# Mutations in a minibinder against a putative chorismate pyruvate-lyase

The target is a putative chorismate pyruvate-lyase from Methylopumilus.

Target sequence: MSWLLSPPVQGNKLSWLMEEGSLTERLKKEFDDVKVEVVYEGAYLLDKSFYMREVFLKSNDSPKVFARTLVKKEDLQEVWSSLKNLGDQSLATILFNSPEIKKISVFYKELFLDDSIFAHINALSPIHQKSLWARRSSWEKQGTYLELLEIFL

Starting binder: MSDKELLYDLIEEEEDVIAVLDPKAYEEKKEEFEELKEILEKYGVGSGPEERQKVLKEWKERH

Structure prediction before any mutation:
């Protein structure tokens, strides 16, 4: 099974994967000089009908989390239009400040170099670990969807 | 990473994204994704540029 309902991990790693609130706010509590760095905004390369936003959450220029947001381009024009004005702000400002937004699902996966997303991140910022844990969540607003992929570096 | 592993992963990634973000489109396309994965399994051993072209050619011929 590729994606799991529960990560088979313990301790601090589990605590981060199971964080129900803003990862950006949790990073700010535990690390210094936390910033959002946007590395891509535009069409999703596998299907141009989707909008993709990719960021690193960094502490002192050290990447801690890679995040990818996907929505249908047509939904960006109305329901998810706040994404266009997000800039260097955390996606959490949208997801956790609107009662109309509901988390639908969360899945977990251990990624290796043979996962395309691992290889993609490695090309952007070299990865030294053998594997990384990913969290993939889906969110719903007014019958439209947003996918959030978060990878713990 | 072999070309087969990369292509299979990219196909599954696209399928997963569509299933989440556009369920109606997914229902229309899910048989196409299964067909593409079957073609990939047929040609994927010893993958390289020639095998990739065979997979893409057979995919285009089915669609």
């Amino acid at each position: 099974m590729s994606w799991l309902l529960s990560p088979p991990v313990q301790g601090n790693k589990l605590s981060w994967l199971m964080e129900e609130g803003s990862l950006t706010e949790r990073l700010k509590k535990e690390f210094d000089d936390v910033k959002v760095e946007v590395v891509y905004e535009g069409a999703y390369l596998l299907d141009k009908s989707f909008y993709m936003r990719e960021v690193f959450l960094k502490s002192n220029d050290s990447p801690k989390v890679f995040a990818r947001t996907l929505v249908k381009k047509e939904d960006l024009q109305e329901v998810w239009s706040s994404l266009k004005n997000l800039g260097d702000q955390s996606l959490a400002t949208i997801l956790f400040n609107s009662p109309e937004i509901k988390k639908i699902s969360v899945f977990y996966k251990e990624l290796f170099l043979d996962d395309s997303i691992f290889a993609h991140i490695n090309a952007l910022s070299p990865i030294h670990q053998k594997s990384l844990w990913a969290r993939r969540s889906s969110w719903e607003k007014q019958g439209t969807y947003l996918e959030l992929l978060e990878i713990f570096l | 990473m072999s070309d087969k592993e990369l292509l299979y992963d990219l196909i599954e990634e696209e399928e997963d994204v569509i299933a989440v973000l556009d369920p109606k489109a997914y229902e229309e396309k899910k048989e196409e994704f299964e067909e593409l994965k079957e073609i990939l399994e047929k040609y994927g051993v010893g993958s390289g540029p020639e095998e990739r072209q065979k997979v893409l050619k057979e995919w285009k011929e089915r669609h």

Every structure here is computed rather than measured, as is every rise, fall or lack of change in binding.

## Step 1: D9E

Binder D9, in helix 1, hydrogen-bonds to target S116, including its backbone, and lies near the like-charged target D115. With D9E present, predicted binding appears unaffected. Glutamate keeps those interactions and also rests against S116, so either acid seems to serve. The starting design remains the parent.

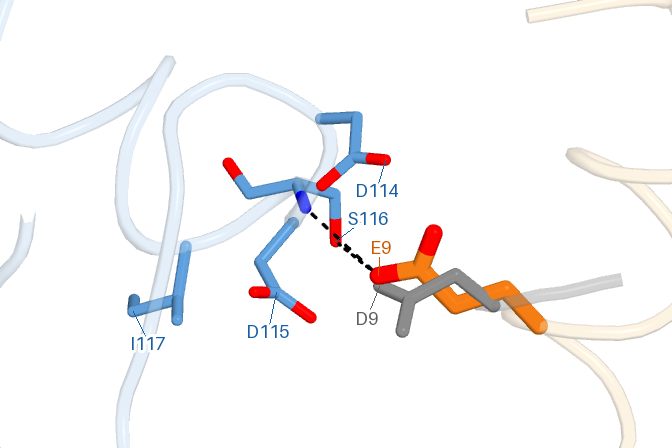
D9E near target D114, D115 and S116, with the old side chain gray, the new one orange and target residues blue. These views use one predicted model apiece and draw its polar contacts as dashes; the discussion ignores those that don't recur across predictions.

## Step 2: V17L

Binder V17, further along helix 1, sits against target Y44, F50 and L70. Changing it to leucine impairs predicted binding, and the model cannot place the variant reliably. Leucine is just as hydrophobic, so I suspect this patch is particular about size and shape. Valine stays.

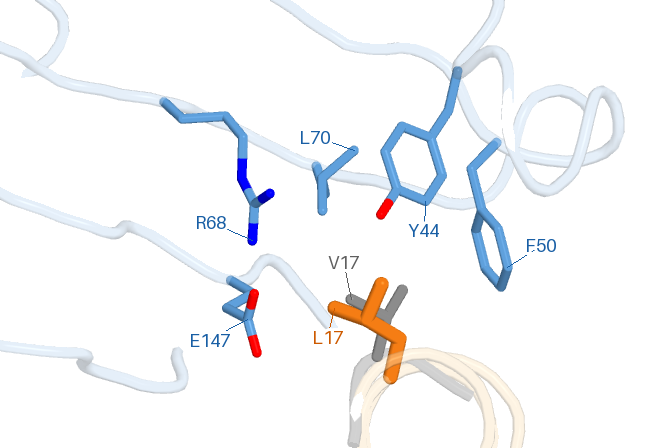
V17L with target Y44, F50 and L70.

## Step 3: M1E and E13R

The binder's terminal M1 touches target D114, while its E13 lies on target L46 and forms salt bridges with R68 and R136, close to E147. In the model, the pair seems to hurt binding and leaves the docking uncertain. Both mutations could bring like charges together, at D114 and at the arginines, so neither can be singled out. Both are dropped.

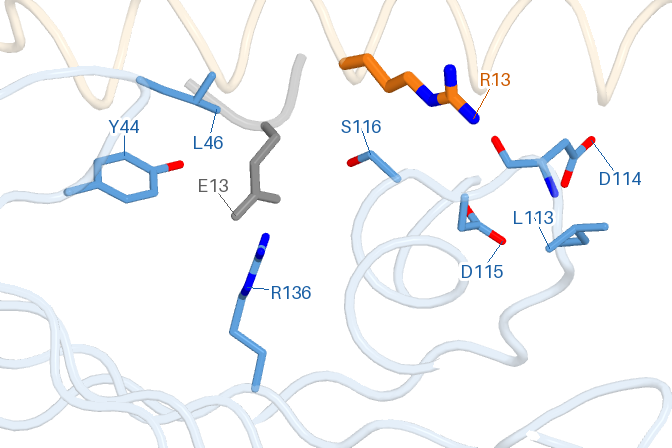
E13R overlaid on the parent's pose, with target Y44, L46 and R136.

## Step 4: E13T, E14D and L21N

Alongside the salt-bridging E13, binder E14 touches target L46 near D47. Binder L21 lies against target F50, L70, V71, Y145, L146 and E147. Modelling suggests poorer binding, with no dependable complex, and the parent stands. Losing the charge at 13 or putting an amide on the largely hydrophobic surface under 21 could each account for it.

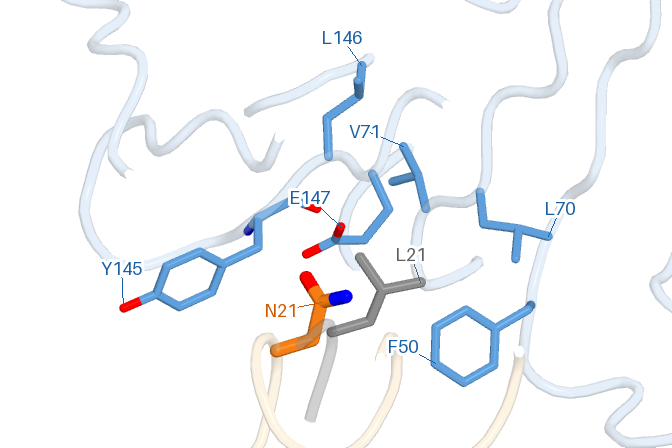
L21N with target F50, L70, V71 and Y145.

## Step 5: M1L and V20Q

Binder M1 rests on target D114, and binder V20 only grazes target S138, Y145 and E147. With these mutations, predicted binding appears diminished and the binder's position is unresolved. Such light contacts do not explain the loss. Neither mutation is kept.

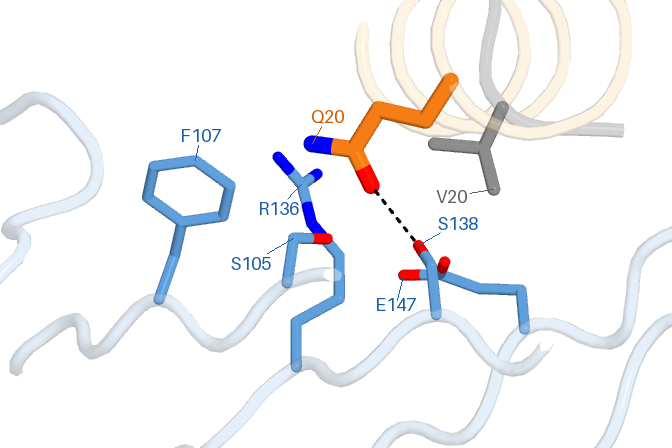
V20Q with target R136, S138 and E147.

## Step 6: E14K

Binder E14 touches the target loop at L46, with its carboxylate close to that of target D47. Changing it to lysine enhances predicted binding, and this variant becomes the parent.

K14 hydrogen-bonds to the L46 backbone and lies along both L46 and D47. The likely benefit is that an acid facing an acid gives way to a long, positive hydrogen-bond donor. Nearby, binder E13 gains a hydrogen bond to target S116, loses its R136 salt bridge and no longer sits close to E147.

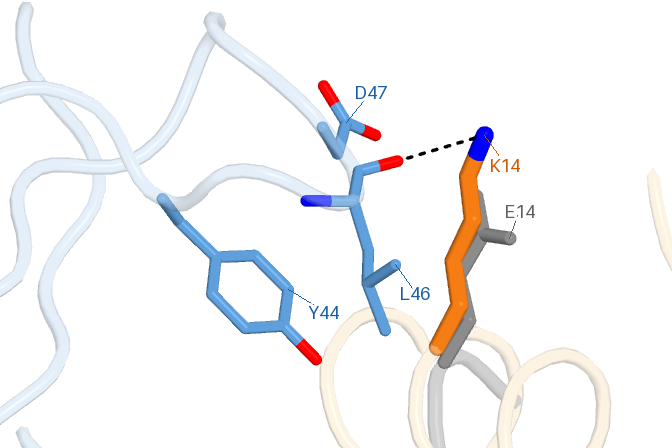
E14K with target Y44, L46 and D47.

## Step 7: D22W

Binder D22, in the loop after helix 1, lies against target K72 and forms a salt bridge with it. D22W seems to hurt predicted binding badly, and no convincing complex emerges. Tryptophan cannot pair with the lysine's charge, and its bulk may also disturb the short turn between helices. Aspartate stays.

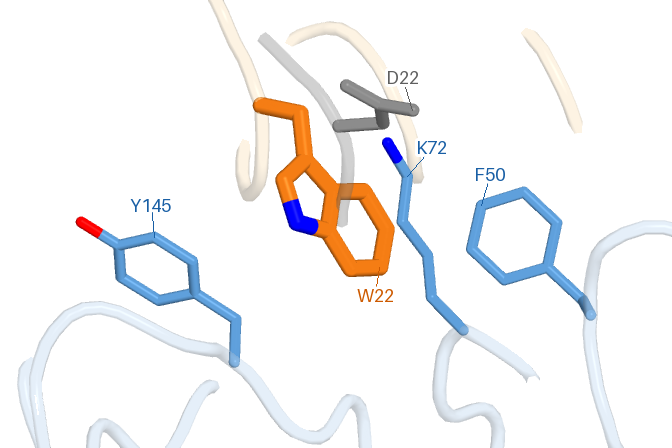
D22W with target F50, K72 and Y145.

## Step 8: H63N

H63, the binder's last residue, has no lasting contact with the target. Modelling H63N suggests unchanged binding. Asparagine finds no steady partner either, which probably explains the indifference, and the parent keeps its histidine.

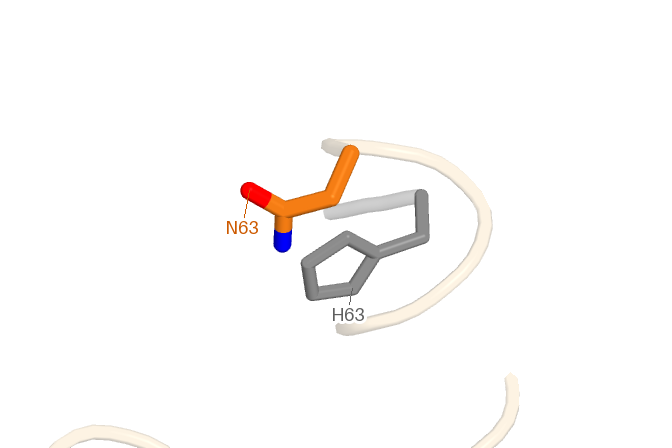
H63N with the parent overlaid on the variant's pose and no target residue near enough to draw.

## Step 9: E13R, D16P and V17A

Binder E13 now hydrogen-bonds to target Y44 and S116, touches L46 and pairs with R68. Binder D16 pairs with target R136, and V17 covers the Y44, F50 and L70 patch. With all three mutated, predicted binding appears greatly diminished, without a trustworthy pose, and the set is discarded. Charge reversal, a proline within the helix and lost hydrophobic surface are all plausible causes that this step cannot separate.

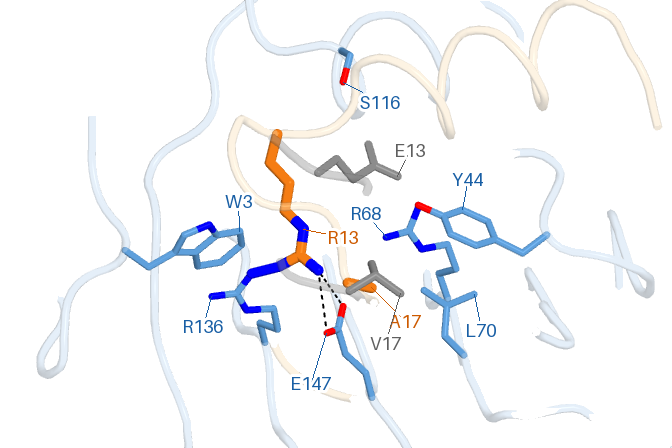
E13R and V17A with target Y44, R68, L70 and R136.

## Step 10: E12P

Binder E12 sits in the middle of helix 1 and makes no consistent target contact. Changing it to proline severely impairs predicted binding, and the docking becomes unreliable. Proline lacks the backbone NH a helix needs, so I infer that it distorts the segment carrying most of the binding residues. E12 is retained.

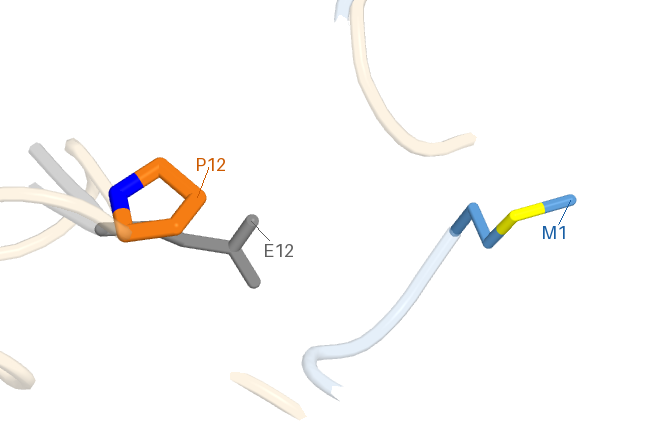
E12P with the target's M1.

## Step 11: L10E, K14L and L21M

Binder L10 leans on target L46, K14 hydrogen-bonds to that residue's backbone, and L21 covers the surface around target F50, L70 and Y145. Together the mutations seem to hurt binding in the model, which settles on no clear pose. A charge against L46, the loss of lysine's donor group or a poorer fit at 21 might be responsible. The parent is unchanged.

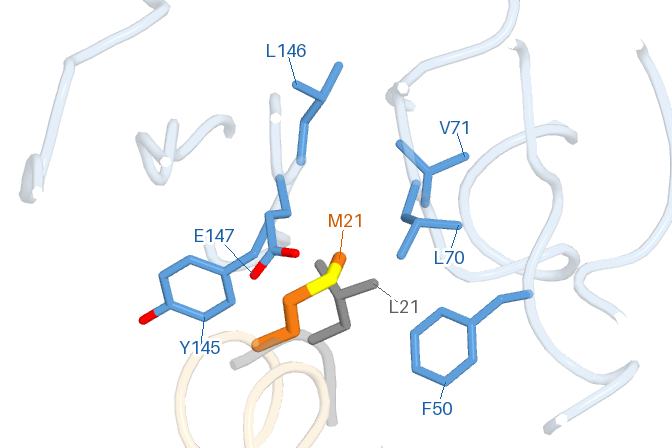
L21M with target F50, L70, V71 and Y145.

## Step 12: D9E and A19K

Binder D9 still hydrogen-bonds to target S116, while A19, in the same helix, has no regular partner on the target. Modelling suggests better binding, and both mutations enter the parent.

E9 again keeps the hydrogen bonds and rests against S116, and K19 makes no steady contact. Binder E13 gives up its S116 hydrogen bond and regains the salt bridge to target R136, which binder D16 loses. D9E alone was neutral in an earlier parent, hinting that A19K or the combination matters, but the contacts offer no clear explanation.

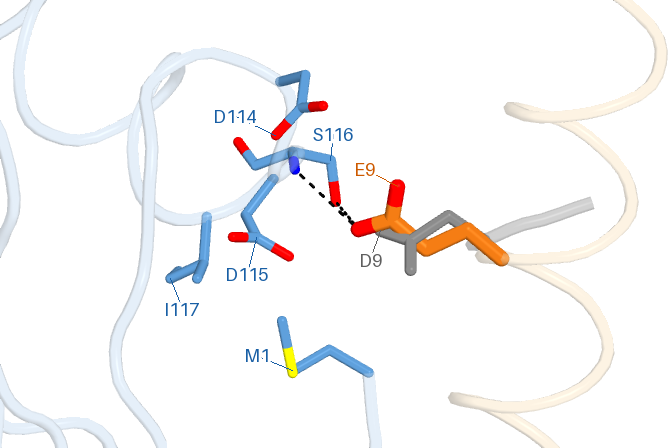
D9E with target D114, D115 and S116.

## Step 13: M1N and V17Q

Binder M1 touches target D114, and V17 sits on target Y44, F50 and L70. With both turned into amides, predicted binding appears much weaker and no reliable pose is found, so neither is kept. Glutamine is longer and more polar than valine, which fits the idea of a selective hydrophobic patch, though M1N may contribute.

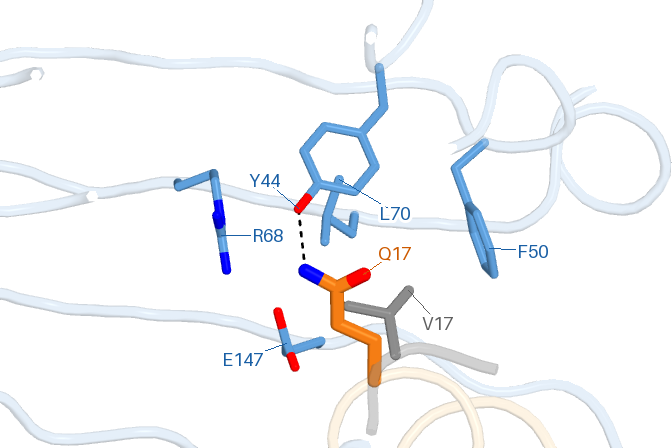
V17Q with target Y44, F50 and L70.

## Step 14: L10F, E13W and V20N

Binder L10 and E13 both touch target L46, and E13 also hydrogen-bonds to Y44 and pairs with R68 and R136. Binder V20 brushes target S138, Y145 and E147. The triple mutation brings a large predicted impairment and an uncertain complex, and is set aside. The aromatic rings may crowd L46, and position 13 again loses its acid, but the individual effects are unknown.

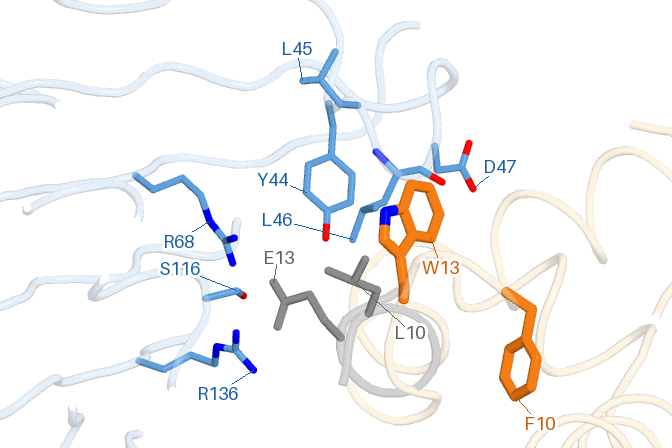
E13W and L10F overlaid on the parent's pose, with target Y44, L46, R68 and R136.

## Step 15: D16Y and V17W

In this parent, binder D16 only just reaches target R136, while V17 remains on Y44, F50 and L70. The pair seems very damaging to predicted binding, with no credible docking. Tryptophan may be too large for a site where even leucine fared poorly, although the tyrosine could share the blame. Neither is carried forward.

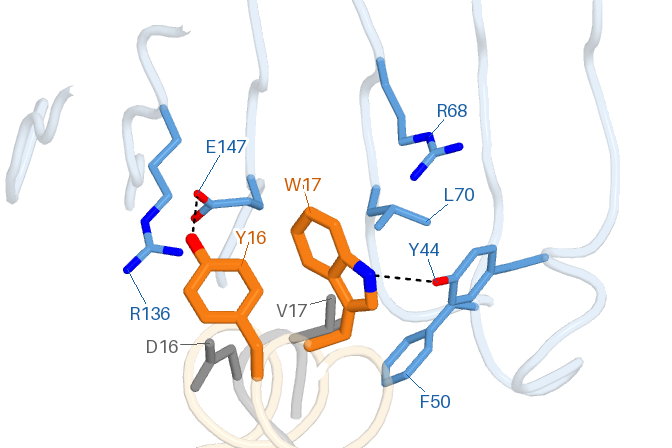
V17W and D16Y with target Y44, F50, L70 and R136.

## Step 16: G48I, R52M and H63N

Binder G48 lies in the loop before helix 3, R52 within that helix and H63 at the chain's end, and none contacts the target consistently. Modelling suggests much better binding, and this variant becomes the parent.

N63 now touches and hydrogen-bonds to target H120, while I48 and M52 make no steady contact. Binder V55 gains contact with target L46, E58 with L45 and E9 with D115, and E13 loses its R136 salt bridge. Since H63N alone was neutral earlier, the other mutations may help seat helix 3 against the target, but the credit cannot be divided.

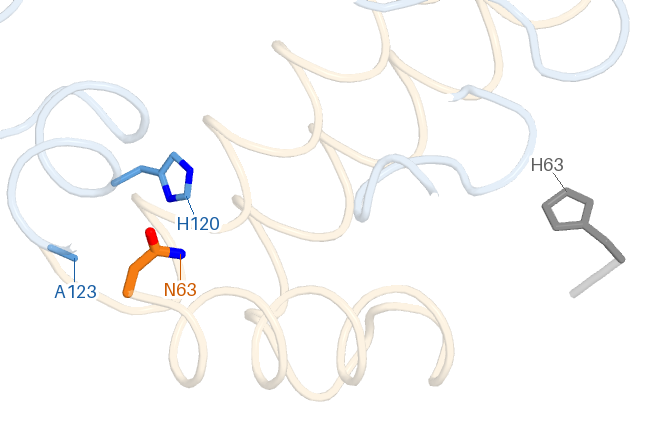
H63N with the parent overlaid on the variant's pose, beside target H120 and A123.

## The final design

The best design carries D9E, E14K, A19K, G48I, R52M and H63N. It is predicted to bind far better than the start, with a confidently modelled interface.

Final binder: MSDKELLYELIEEKEDVIKVLDPKAYEEKKEEFEELKEILEKYGVGSIPEEMQKVLKEWKERN

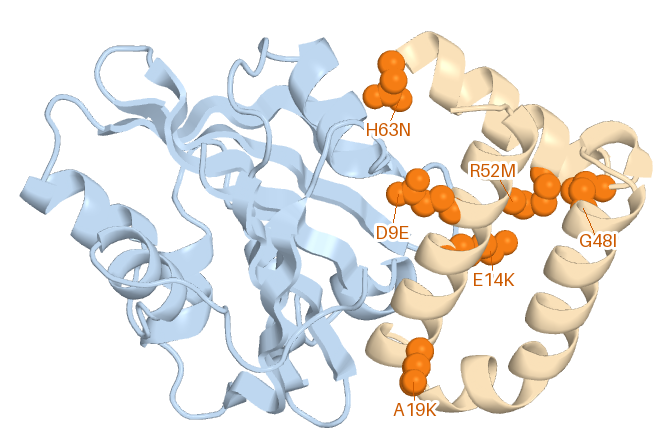
The final complex, with the target pale blue, the binder pale orange and side chains that differ from the start as orange spheres.

## What this target wants

The predictions favor an unbroken helix 1 that lays binder V17, I18 and L21 on the target's hydrophobic surface around Y44, F50, L70 and Y145. Position 17 seems to want valine's compact shape. Every variant altering 17 or 21 fared worse, though only V17L was tested alone.

Around that core, the models favor acids at binder 13, 16 and 22, facing target R68, R136 and K72, although the R136 pairing shifts between designs. Either acid at 9 can hydrogen-bond to target S116, and lysine at 14 suits the L46–D47 loop better than glutamate.

Binder L10 and V55 add hydrophobic contact with target L46. Further along helix 3, E58, W59 and R62 lie against target L45, and the terminal N63 offers an amide to target H120.

The predictions argue against proline in helix 1, tryptophan at 22 and, less directly, bulky or polar replacements at 17 or loss of the acid at 13. Positions that make no target contact still deserve care, since mutations there accompany both large predicted losses and large predicted gains.